# Fitting a minibinder to a plant CHCH domain protein

A phenylalanine sits at the start of a helix in our target, a plant CHCH domain-containing protein, with an arginine just before it. Our starting binder was a 71-residue helical minibinder. All structures and binding effects here were predicted by a model, and none is an experimental finding.

Target: MAEGQAPPPTSAVLMSLSKHIAVRCAKVSRVYMACKDKDANPQTCLEQGDAVTSCVIDLLKEVNAKCPEQLKAYYECMDYYSNRFTKCRKEQTDFEESCPVS

Starting binder: MKEVIEKLKELLDKYGDNYQKLYDKALSYIAKKFEKGSFEYFEYFQQIAAIFSSDDYVENLTKFIKELEED

Structure prediction before any mutation:
Amino acid sequence: MAEGQAPPPTSAVLMSLSKHIAVRCAKVSRVYMACKDKDANPQTCLEQGDAVTSCVIDLLKEVNAKCPEQLKAYYECMDYYSNRFTKCRKEQTDFEESCPVS
Amino acid sequence: MKEVIEKLKELLDKYGDNYQKLYDKALSYIAKKFEKGSFEYFEYFQQIAAIFSSDDYVENLTKFIKELEED
């Protein structure tokens, strides 16, 4: 059926996805970081940075399609508690069971 | 990169048994070191977040530092 609109990538949304981002986007993140280590010029590595952004956005869309209710509960909890992971362990567990880190 | 590695090692050594202080100090350092909105800020912010989303934050931070040293 029609998928719901993915939330904007606010800090709470990105924090809720931090484990998934760290795993799914590890390779593109390493390529970007290696590029910046070689050349600090802000105009270089733009293609590599865009790859990171695309990976994160695609991941958010996939997670929202698979477990929208659990994702929403988690990022709303994180937003309420100012991104304090320890305050939202129940919501985190529910989310990670519905959308395993991969 | 070496500067970030040295700072993270310092923070881990000083605050490794205090989850909240280590988390806050690490994020504060990243925010001072890198321009908000830059990809570098985003990358370090997300790595720190992933590390501290788990109760194994000391092990995870140690592993992250080792990975930075190998690259």

In the starting model, the binder's third helix ran from the target's Y32 and M33, past L14 and M15, to that phenylalanine, F85. Each design made one or more swaps in the baseline, the best binder up to that point, and was compared with it.

## Design 1: F42D/Q46E

According to the structural model, F42D/Q46E sharply decreased binding. Binder F42 had rested against the target's L14, V52 and V56, with Q46 also touching L14. The variant could not be placed reliably. Burying acids in this greasy patch was probably costly, though neither swap can be blamed alone.

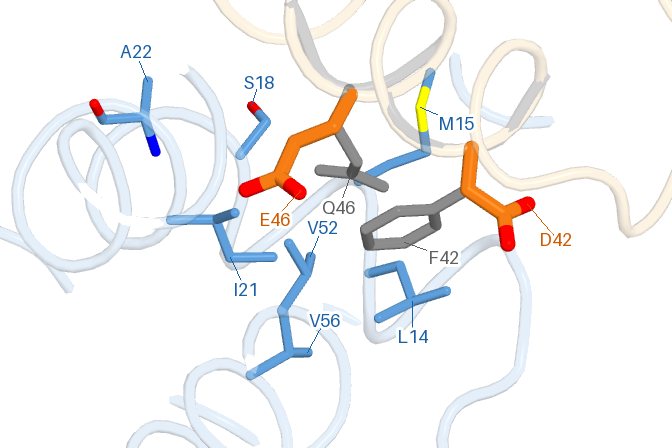
F42D/Q46E laid onto the earlier pose near target L14, V52 and V56, with old side chains gray, new ones orange and target residues blue. Throughout, dashed lines are the polar contacts of just the one model drawn; the text goes by what most predictions agree on, which may be fewer bonds.

## Design 2: Q20Y

The Q20Y variant was predicted to lose much of its affinity. Q20, on the binder's second helix, had only grazed the target's R84, and tyrosine left the binding position uncertain. The ring may have been too bulky, but so faint a contact explains little.

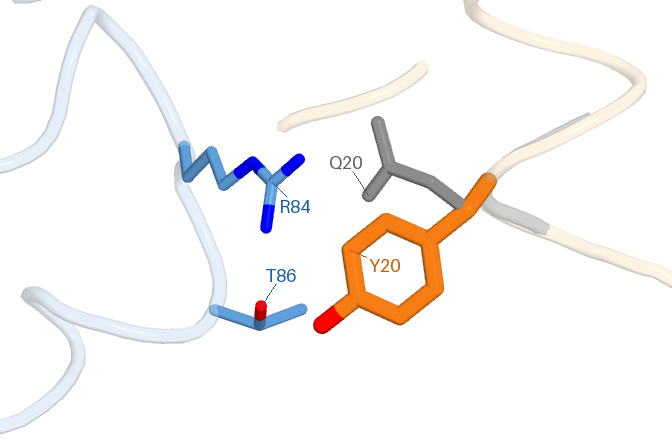
Q20Y laid onto the earlier pose beside target R84 and T86.

## Design 3: E43Y

E43Y yielded a binder modelled to grip about as firmly as the baseline. Tyrosine kept the glutamate's contact with target S29 and M33, but gave up Y32, V52 and a hydrogen bond to S29. A new hydrogen bond from binder Q46 to the target's L14 backbone may have compensated.

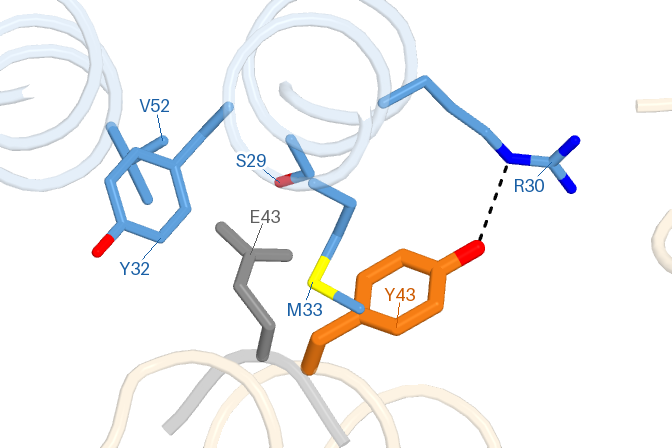
E43Y among target S29, Y32, M33 and V52.

## Design 4: L8F

Per the model, L8F probably did not alter affinity. Neither side chain at this first-helix position made lasting contact with the target. Elsewhere, binder A49 gained a backbone hydrogen bond to target S18, without evident benefit.

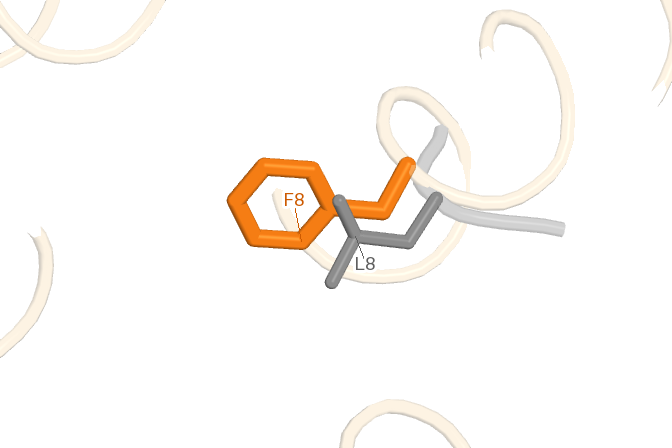
L8F, with no target residue close enough to draw.

## Design 5: Q20N

In the structural model, Q20N left binding essentially unaffected. Asparagine offers glutamine's amide on a shorter arm, and it brushed the target's R84 just as lightly. The starting binder remained the baseline.

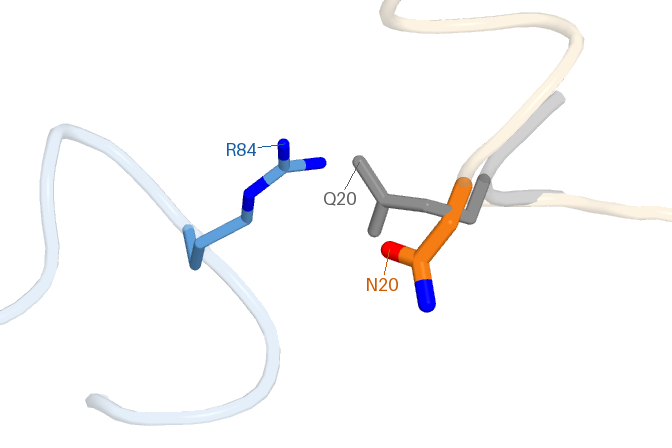
Q20N beside target R84.

## Design 6: S54G

The S54G variant was expected to lose affinity. S54, in the loop after the binder's third helix, had made glancing contact with target K19 and R89, and glycine left no dependable docking arrangement. Its flexibility may have loosened the loop holding binder D55 in a salt bridge with R89.

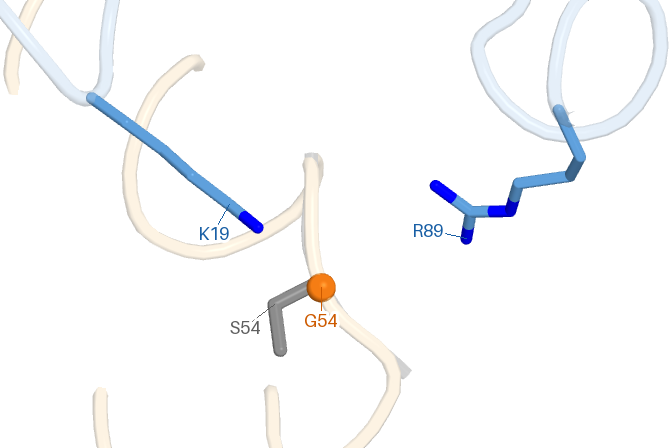
S54G near target K19 and R89.

## Design 7: Y23L

Y23L gave a binder predicted to grip less firmly. The tyrosine, on the second helix, had leaned against the target's F85, whereas leucine made no sustained contact. Binder A49 also lost F85, while gaining a backbone hydrogen bond to target S18. The longer aromatic side chain seemed better able to reach F85.

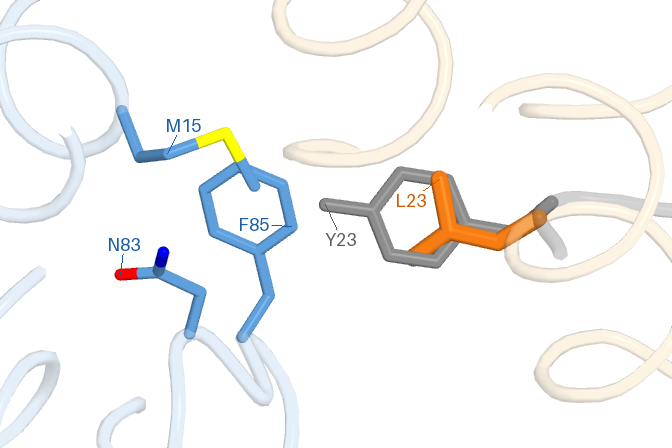
Y23L near target M15, N83 and F85.

## Design 8: F42L/A49S

Per the model, F42L/A49S probably lowered affinity a great deal. Binder F42 had covered target L14, V52 and V56, while A49 nestled against M15 and F85. No trustworthy complex emerged. Leucine fills less space and serine brings a hydroxyl into nonpolar surroundings, so either could have been responsible.

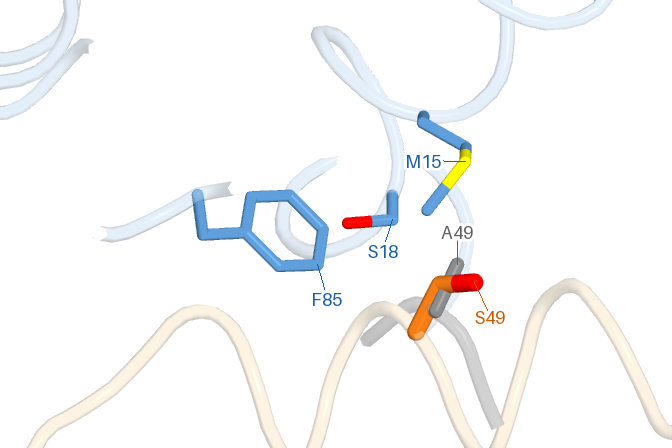
A49S near target M15, S18 and F85.

## Design 9: Q46I

According to the structural model, Q46I increased binding. The glutamine had touched target L14, while isoleucine reached I21. Binder L27 also met target M15, and binder F45 gained S11 and L14. A branched hydrocarbon apparently suited this hydrophobic stretch better than an amide and helped its neighbors settle. Q46I became the baseline.

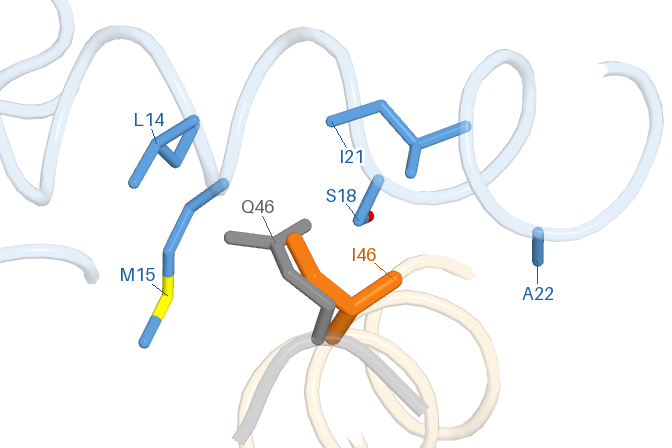
Q46I facing target L14, S18, I21 and A22.

## Design 10: S53A

The S53A variant was predicted to keep the baseline's affinity. Like serine, alanine at this end of the third helix touched target K19 and F85 and hydrogen-bonded to R89 and Q92. Those bonds used the binder's backbone, which likely made the hydroxyl dispensable.

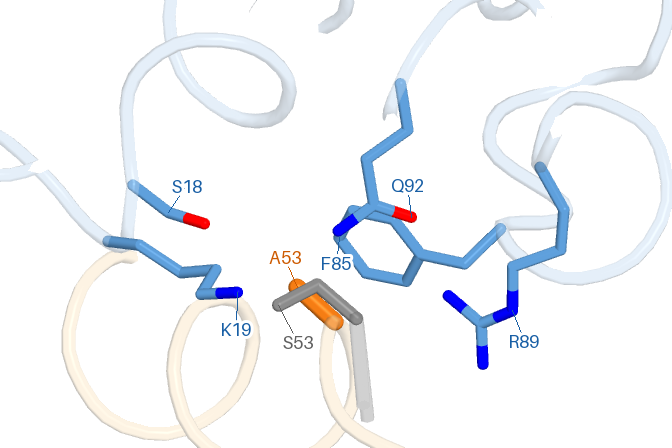
S53A beside target K19, F85, R89 and Q92.

## Design 11: E43K/S53R

E43K/S53R produced a binder modelled to hold on about as firmly as the baseline. Lysine kept target M33 but lost S29, hydrogen bond included. Arginine preserved serine's contacts and added a salt bridge to target E96. Binder F39 shifted from target G49 toward S29, M33 and V52, and binder F42 lost V52. Gains and losses may have cancelled, and neither swap was kept.

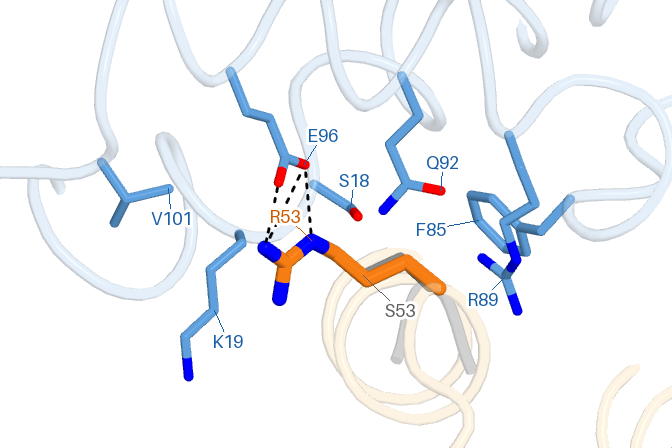
S53R near target K19, F85, R89, Q92 and E96.

## Design 12: Q20S/A50P

Per the model, Q20S/A50P probably cut affinity steeply. Binder Q20 had skimmed target R84, while A50 sat against S18 and formed a backbone hydrogen bond with it. The variant's placement was unreliable. Proline lacks a backbone NH and distorts helices, making it the likelier culprit, but neither swap was tried alone.

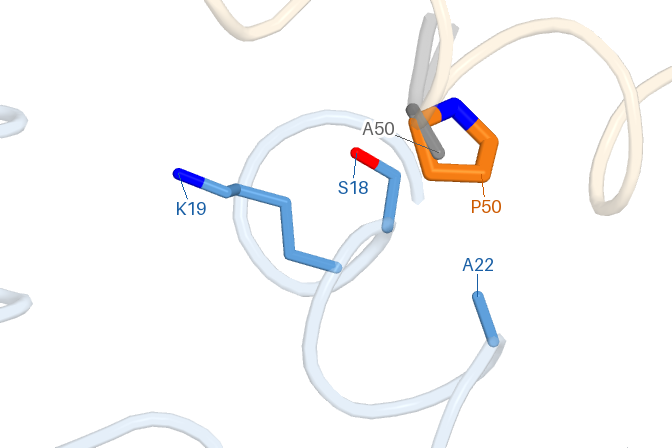
A50P near target S18, K19 and A22.

## Design 13: Q20N/E43Y

The structural model indicated that Q20N/E43Y increased binding. Asparagine now hydrogen-bonded to target R84, which glutamine had scarcely reached. Tyrosine lay against target S29 and M33 without the glutamate's hydrogen bond, and binder E40 lost a salt bridge to target K36.

Each swap had been neutral alone, before Q46I was present. The gain could therefore reflect their pairing or the changed background. Both joined Q46I in the baseline.

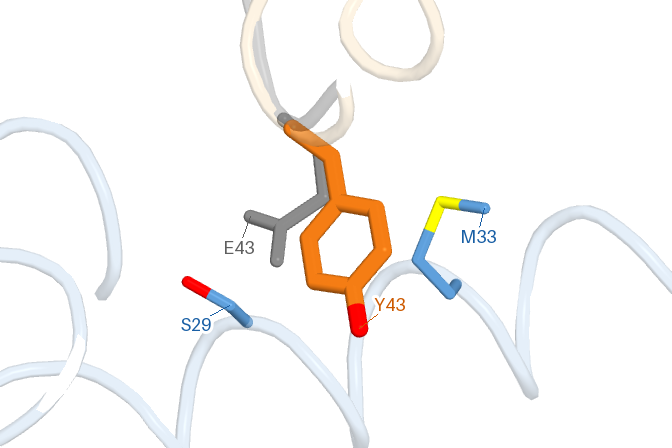
E43Y against target S29 and M33.

## Design 14: F39L

The F39L variant was predicted to gain affinity. At the start of the binder's third helix, phenylalanine had touched target S29, Y32, M33 and V52, whereas leucine sat against Y32 and G49. Contacts alone do not explain the gain, though a smaller side chain may have fitted better alongside the binder's new Y43. F39L was carried forward.

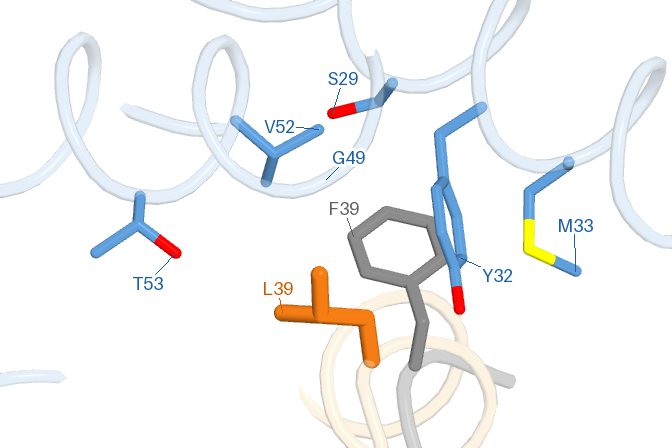
F39L among target S29, Y32, M33, G49 and V52.

## Design 15: F52I/S53A

F52I/S53A yielded a binder expected to grip far less firmly. Isoleucine still touched target F85, and alanine kept serine's contacts while adding K19. Farther away, binder L27 lost target M15 and binder F45 lost S11. Removing the ring at 52 may have changed how the helices sat on the target.

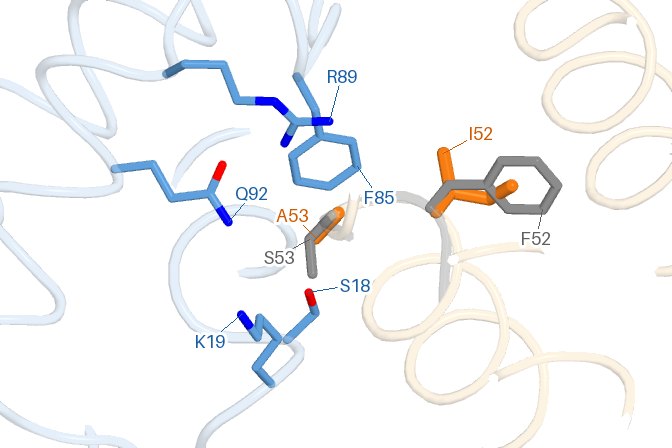
F52I/S53A near target K19, F85, R89 and Q92.

## Design 16: S53A

Per the model, S53A alone probably did not change affinity on this baseline either. Alanine retained target F85 and the backbone bonds to R89 and Q92, and added K19. This pointed to F52I as the main source of the previous design's loss.

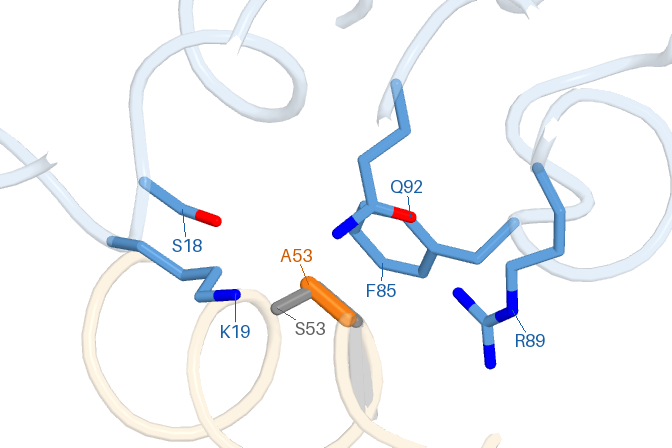
S53A next to target K19, F85, R89 and Q92.

## Design 17: Y23Q/F52I

According to the structural model, Y23Q/F52I decreased binding. Glutamine kept tyrosine's hydrogen bond to the target's N83 backbone and added one to R84, but lost F85, which isoleucine still touched. Among other shifts, binder Y19 reached F85, while binder L27 lost target M15 and binder I46 lost L14. The new contacts apparently could not make up for removing both rings, whose separate effects were unresolved here.

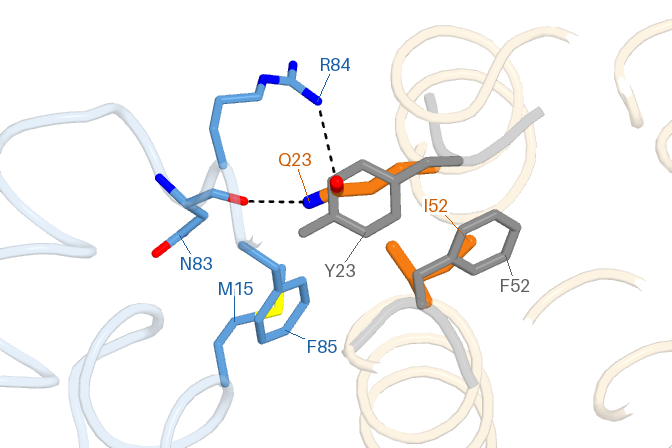
Y23Q/F52I around target M15, N83, R84 and F85.

## What the target wants

The best binder was design 14, carrying Q20N/F39L/E43Y/Q46I. It had a confidently modelled interface and was predicted to bind far better than the start.

Final binder: MKEVIEKLKELLDKYGDNYNKLYDKALSYIAKKFEKGSLEYFYYFIQIAAIFSSDDYVENLTKFIKELEED

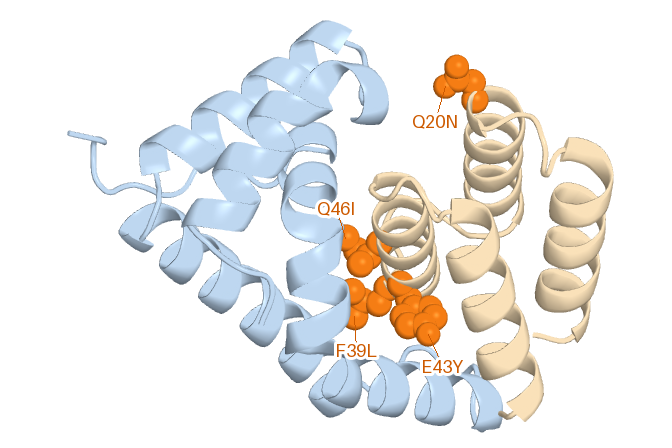
The final complex, with the target pale blue, the binder pale orange and side chains that differ from the start as orange spheres.

The predictions favor a hydrophobic face on the binder's third helix. That means isoleucine at 46 against target L14 and I21, and leucine at 39 against Y32 and G49. They also support keeping F42 against target L14, V52 and V56 and a small, nonpolar A49 against M15, although those two were only changed in double swaps. Around the target's F85, they favor aromatic rings at binder positions 23 and 52.

At the edges, the preferred combination was a short amide at binder position 20, bonding to target R84, and tyrosine at 43, lying against M33. Position 53 tolerated different side chains, probably because its backbone made the hydrogen bonds. Binder D24 and D55 formed salt bridges with target R84 and R89, but were never varied.

The predictions argue against acids in the hydrophobic center, a bulky ring at binder position 20, glycine at 54 and, more tentatively, proline at 50.